A binder to the DUF1398 domain-containing protein from Dyadobacter faced a surface of mixed chemistry. Exposed leucines, prolines and aromatic rings lay among charged side chains and open loop backbone, so covering the nonpolar groups also meant accommodating polar neighbours otherwise satisfied by water. All structures and binding effects described here were inferred by computation rather than observed.

The target sequence was: MEMIELTEELIESAEQRSAGLPYPQLVKNLKAIGVDNYEVKVKNRKRTYTSVNGDKLILAGDLPEFECAEAFKLEEVKAAIKRTQDGLTDYPTFLHEIGAAGIHTYVADLTGMKVIYQGPNSEYEYEEMIPEA

The starting design, an 84-residue minibinder, was: QSIAELRAEVAEFRRLAEEFRARYDALTGEEEQNAIQAEVNAHYEALREKLMPAGTPEAEELMRRAKDILVEYFPELAYMPPPQ

The binder's second and third helices lay against target residues Q85 to D90, and the second also reached target L21 and P22. Its C-terminal tail ran past target Y23 toward Y91 and Y106. Each step was made on the running best and compared with it.

Step 1 tried M52→S in the second helix, where the methionine had rested against target L88, T89 and D90. The modelled interaction got much weaker, and the substitution was dropped. No reliable binding arrangement emerged, so new contacts could not be assigned, but serine was probably too short and polar to cover this loop.

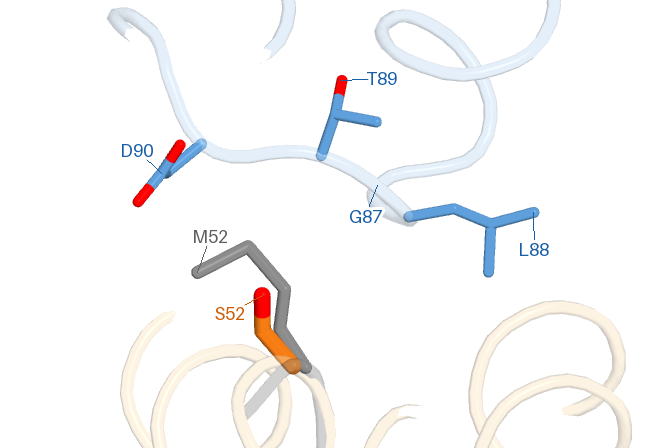
Binder M52→S laid onto the earlier pose near target G87 to D90, with the old side chain gray, the new one orange and target residues blue. The close-ups each come from a single predicted structure, whose polar contacts are dashed; only those that persist from model to model count as bonds in the text.

Step 2 combined M63→F/R64→D/E76→A. In the third helix, M63 had touched target G87 and L88, and R64 had formed a salt bridge with target D86; in the tail, E76 had met target P22. Computed binding went down sharply, and the starting design was retained. The variant could not be placed with confidence. An aspartate facing target D86 could have been repelled, although the three effects were not separated.

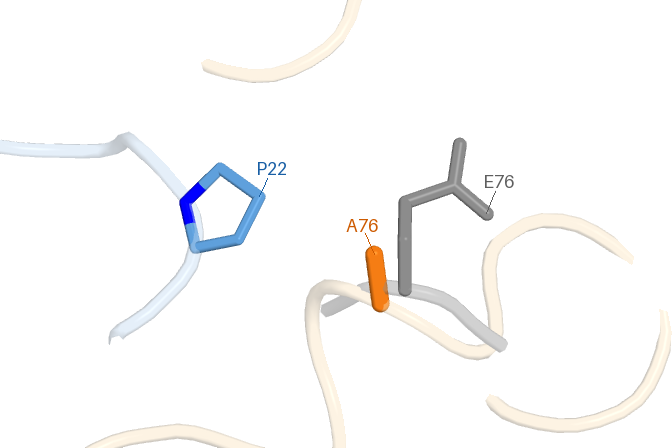
Binder E76→A laid onto the earlier pose beside target P22.

Step 3 made E76→Y/A78→L in the tail, where E76 lay against target P22 and A78 grazed target Q85. The pair came out far behind in the prediction and was discarded. With its placement uncertain, contacts offered no explanation.

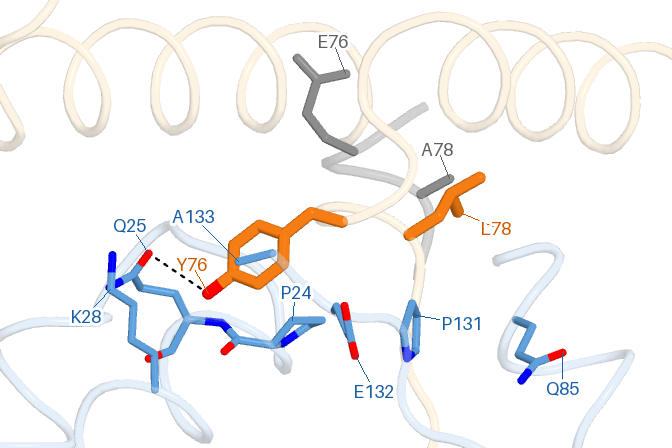
Binder E76→Y/A78→L with target residues including P24, Q25, K28, Q85 and P131.

Step 4 introduced L77→M/P82→F, also in the tail. L77 had covered target P22, and P82 had sat against target Y106 and V115. The pair was predicted to stabilize the complex and became the running best. M77 kept the contact with target P22, while F82 met target Y23, plausibly a favorable pairing of aromatic rings. Elsewhere, binder E30 gained a salt bridge to target K28, and the helices gained some contacts and lost others along target D86 to D90. Neither substitution could be credited alone.

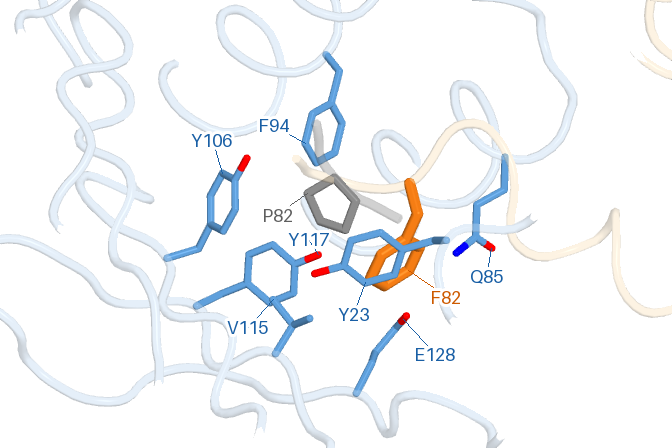
Binder P82→F with target residues including Y23, F94, Y106 and V115.

Step 5 applied M52→S to this new background, in which the methionine leaned on target T89. Computed binding went down, so methionine stayed. The serine made no lasting contact, and binder R48 lost its hydrogen bond to the backbone of target G87. Two losses for the same substitution suggested that this position needed the reach and nonpolar surface that methionine supplied.

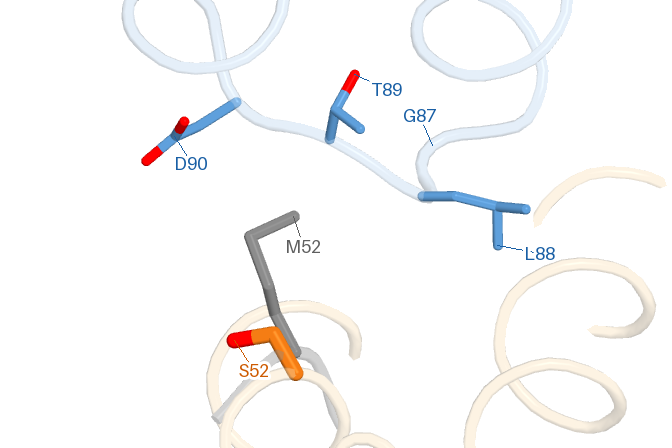
Binder M52→S beside target G87, L88, T89 and D90.

Step 6 paired E30→D/Q84→T. E30, in the second helix, had bridged to target K28, while the terminal Q84 by now only brushed several target residues, including E15, L26 and Y38. The prediction was essentially unchanged, and neither substitution was kept. The shorter D30 lost the salt bridge, whereas T84 hydrogen-bonded to target E15 and contacted target L26 and Y38. A loss and a gain may have cancelled.

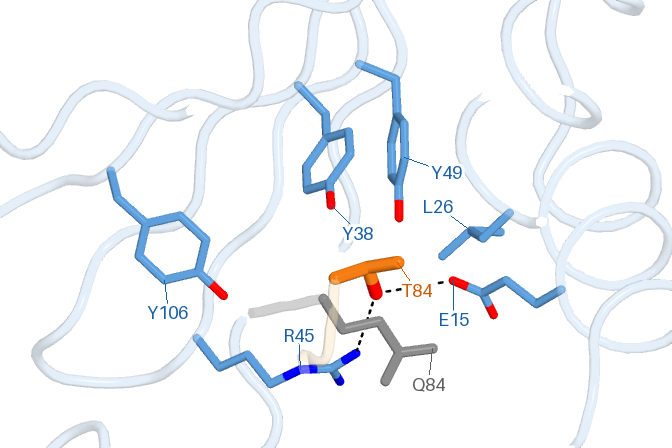
Binder Q84→T with target residues including E15, L26 and Y38.

Step 7 made P81→W, replacing a tail proline that rested on target T84. The modelled interaction got stronger, and the tryptophan was carried forward. W81 only grazed target Y23, so its contacts did not readily explain the gain. Removing proline's constraint on the backbone may have let the tail settle differently.

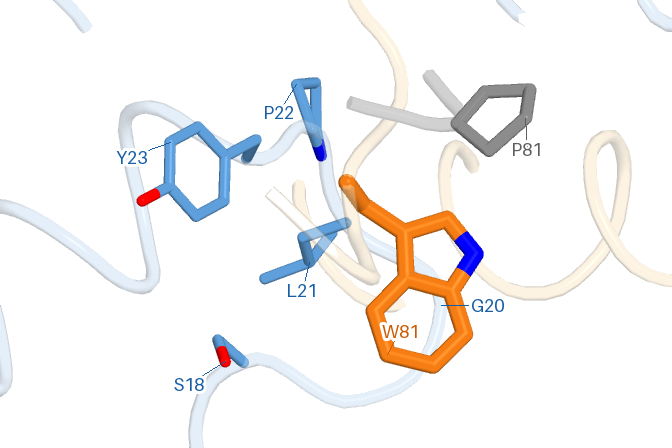
Binder P81→W, with the old binder laid onto the new pose, near target S18 and G20 to Y23.

Step 8 tested R21→K/M80→L. R21, in the first helix, had no persistent partner on the target, and M80 in the tail lightly touched target Y23 and Q85. The variant came out about level in the prediction and was not adopted. K21 remained out of contact and L80 skimmed target L21, P22 and Y23, as might be expected of conservative changes at peripheral positions.

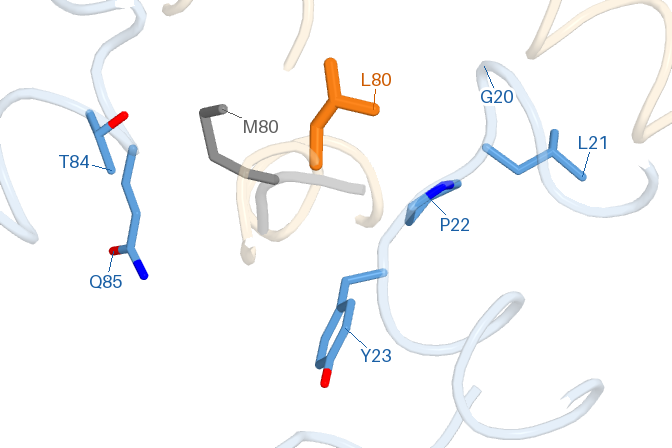
Binder M80→L near target G20 to Y23, T84 and Q85.

Step 9 brought together A8→V/R65→E/M80→S. Neither A8 in the first helix nor R65 in the third engaged the target steadily, and M80 had its light contacts with target Y23 and Q85. Computed binding stayed about the same, leaving the running best in place. V8 and E65 found no partners, and S80 brushed target P22, Y23 and Q85. Binder position 80 apparently had little need for a large nonpolar side chain.

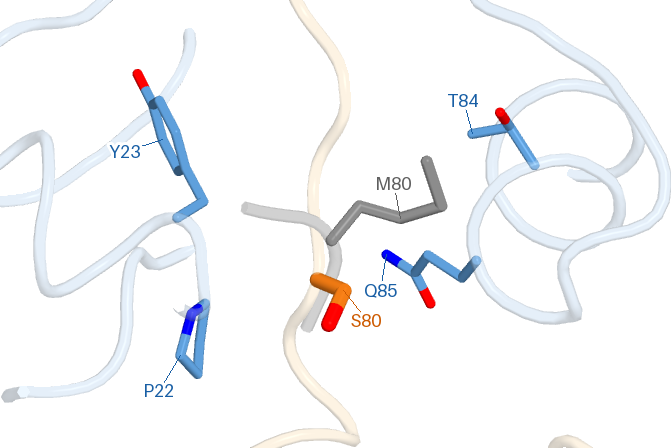
Binder M80→S near target P22, Y23, T84 and Q85.

Step 10 made Y44→R/Y79→H/M80→S. Y44, in the second helix, had grazed target D86 and G87; Y79 had lain against target Y23, P24 and P131; and M80 had skimmed target Y23 and Q85. The trio came out ahead in the prediction and became the running best. H79 kept only target P131, and R44 and S80 made marginal contacts. However, binder N41 gained a hydrogen bond to the backbone of target G20, and binder R48 exchanged its contacts with target G87 for packing against T89 and D90. The benefit may have come from a reseated second helix, but no single substitution could claim it.

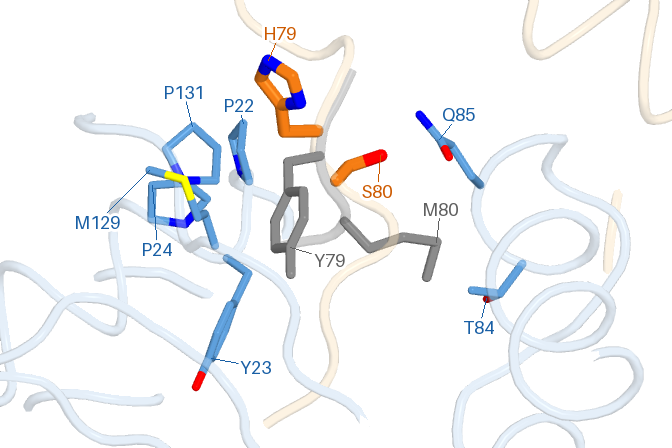
Binder Y79→H/M80→S with target residues including P22, Y23, P24 and P131.

Step 11 tried E49→A/F82→P. E49, in the second helix, had no regular target contact, whereas F82 now nestled against target Y23, M129 and I130. The modelled interaction held about steady, and the pair was not kept. The restored proline met target F94, and binder R48 gained a hydrogen bond to the backbone of target T89. These contacts may have compensated for the ring, which did not appear essential here.

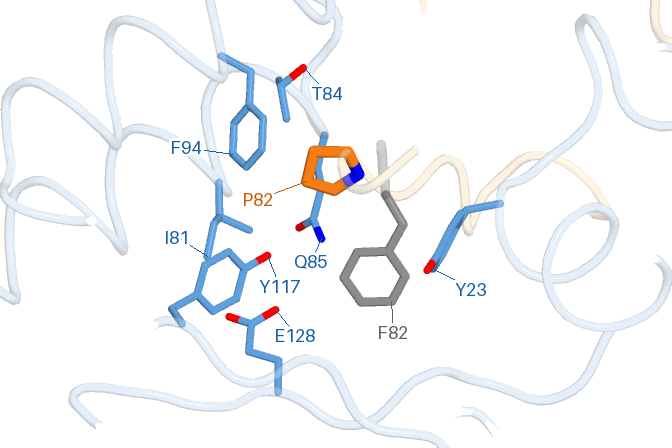
Binder F82→P with target residues including Y23, F94 and Y117.

Step 12 reversed a charge with R48→E, where the arginine had lain along target T89 and D90. This was predicted to destabilize the complex greatly and was rejected. E48 scarcely reached target G87 and L88. Although the tail gained contacts, binder E60 lost target L88 and binder R64 lost its salt bridge to target D86. A shorter, negative side chain probably suited this acidic stretch poorly.

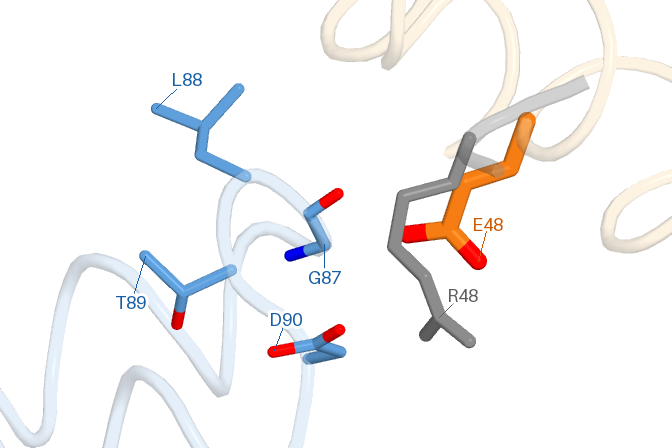
Binder R48→E beside target G87, L88, T89 and D90.

Step 13 placed E31→D/Q37→M/E49→A in the second helix. Neither glutamate had a steady target partner, and Q37 just reached target G20 and L21. Computed binding went down, and the set was dropped. M37 settled against target L21, but binder M52 left target T89 and D90 for L88, which binder R48 also contacted. That shift may have outweighed the new nonpolar contact.

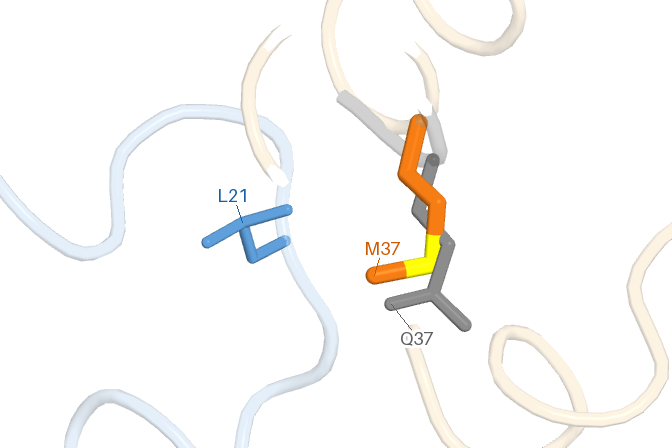
Binder Q37→M beside target L21.

Step 14 used Q37→M/E49→A, again replacing the glutamine near target G20 and L21 and a glutamate without a target partner. It too came out behind in the prediction and was discarded, so E31→D was not required for a loss. M37 again met target L21, as did binder A38, while binder M52 again lost target T89 and D90, a plausible shared cause.

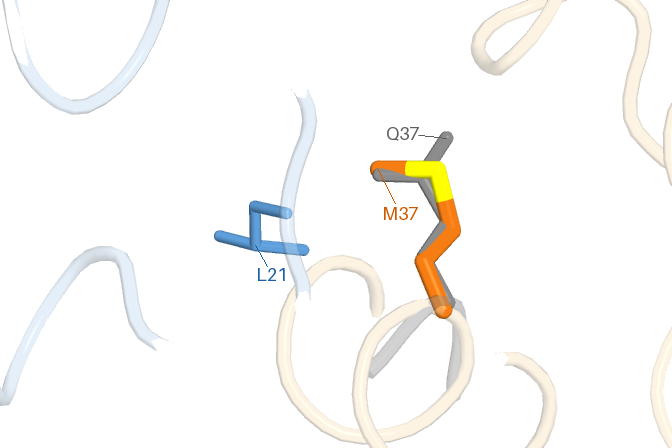
Binder Q37→M with target L21.

Step 15 made R48→L/E60→D. R48 had covered target T89 and D90, while E60, in the third helix, had bridged to target R83 and touched target L88. The modelled interaction got far weaker, and both original residues stayed. L48 contacted only target L88, and D60 barely reached that leucine and formed no salt bridge. Lost reach and charge complementarity were likely causes, though either position could have dominated.

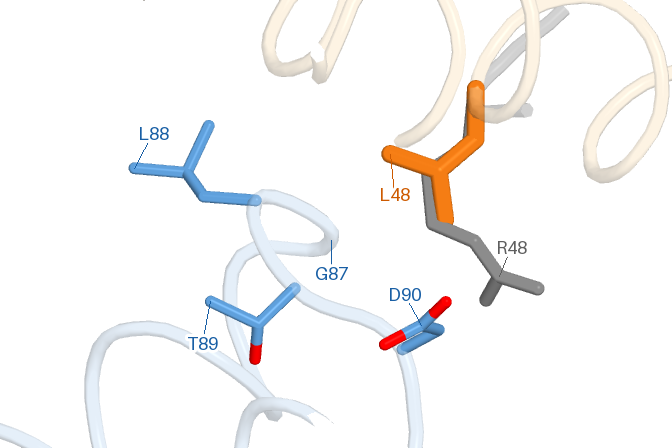
Binder R48→L near target G87, L88, T89 and D90.

Step 16 introduced Q1→P/P53→L/T56→S at the N-terminus, in the second helix and in the following loop, all positions without stable target contacts. Computed binding fell steeply, and the running best was retained. The new residues made no steady contacts either, and binder R48 lost target T89, which hardly explained so large an effect. Replacing the proline next to binder M52 might have altered the local backbone, but this was not tested alone.

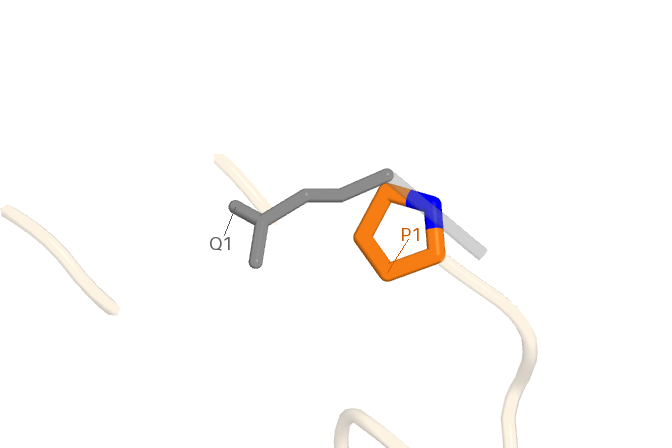
Binder Q1→P, with no target residue close enough to be drawn.

Step 17 made Q37→M alone, at the glutamine bordering target G20 and L21. The prediction was about even, and the substitution was not adopted. M37 lay against target L21 while binder E30 lost its salt bridge to target K28, perhaps a balanced trade. Comparison with step 14 implicated E49→A in that loss, though only in context, since it had been tolerated alongside F82→P.

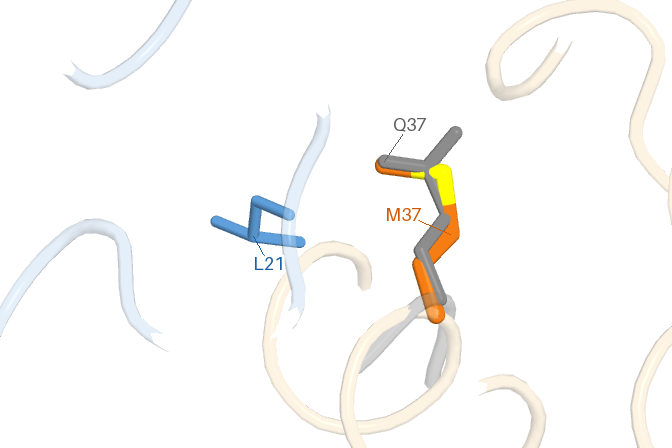
Binder Q37→M next to target L21.

The best design overall came from step 10 and carried Y44→R/L77→M/Y79→H/M80→S/P81→W/P82→F. It came out far ahead of the start in the prediction, with a confidently modelled interface.

Its sequence was: QSIAELRAEVAEFRRLAEEFRARYDALTGEEEQNAIQAEVNAHREALREKLMPAGTPEAEELMRRAKDILVEYFPEMAHSWFPQ

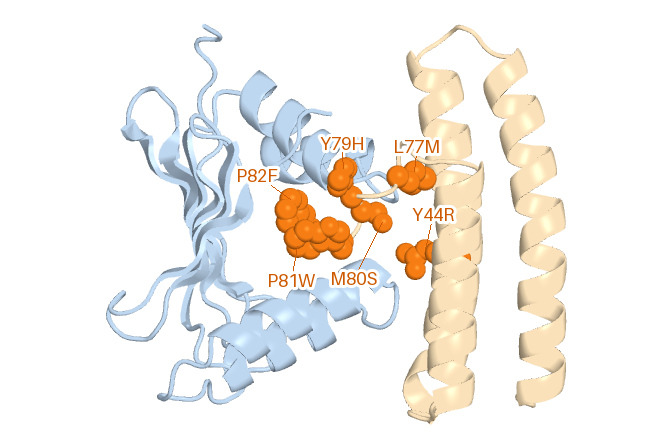
The final complex, with the target pale blue, the binder pale orange and side chains that differ from the start as orange spheres.

The predictions favored long binder side chains along target R83 to D90. The clearest cases were binder R48 and M52, a positive residue and a flexible nonpolar one covering target T89 and D90. Binder E60 and R64 supplied opposite charges to target R83 and D86, though they were changed only in combinations. On the other side, the second helix met target G20 and L21, where adding methionine at binder position 37 brought no predicted gain.

Every predicted improvement involved the tail. Tryptophan at binder position 81 was the only isolated gain; nonpolar M77 on target P22, H79 on target P131 and aromatic F82 on target Y23 arrived in groups. Binder position 80 accepted polar or nonpolar residues, and positions 82 and 84 also appeared tolerant. The predictions argued against a small polar residue at binder position 52 or an acid at 48. They also advised caution in replacing binder E76, which was changed in two heavily disfavored combinations, and residues such as E49 and P53, which made no steady target contact but neighboured those that carried the interface.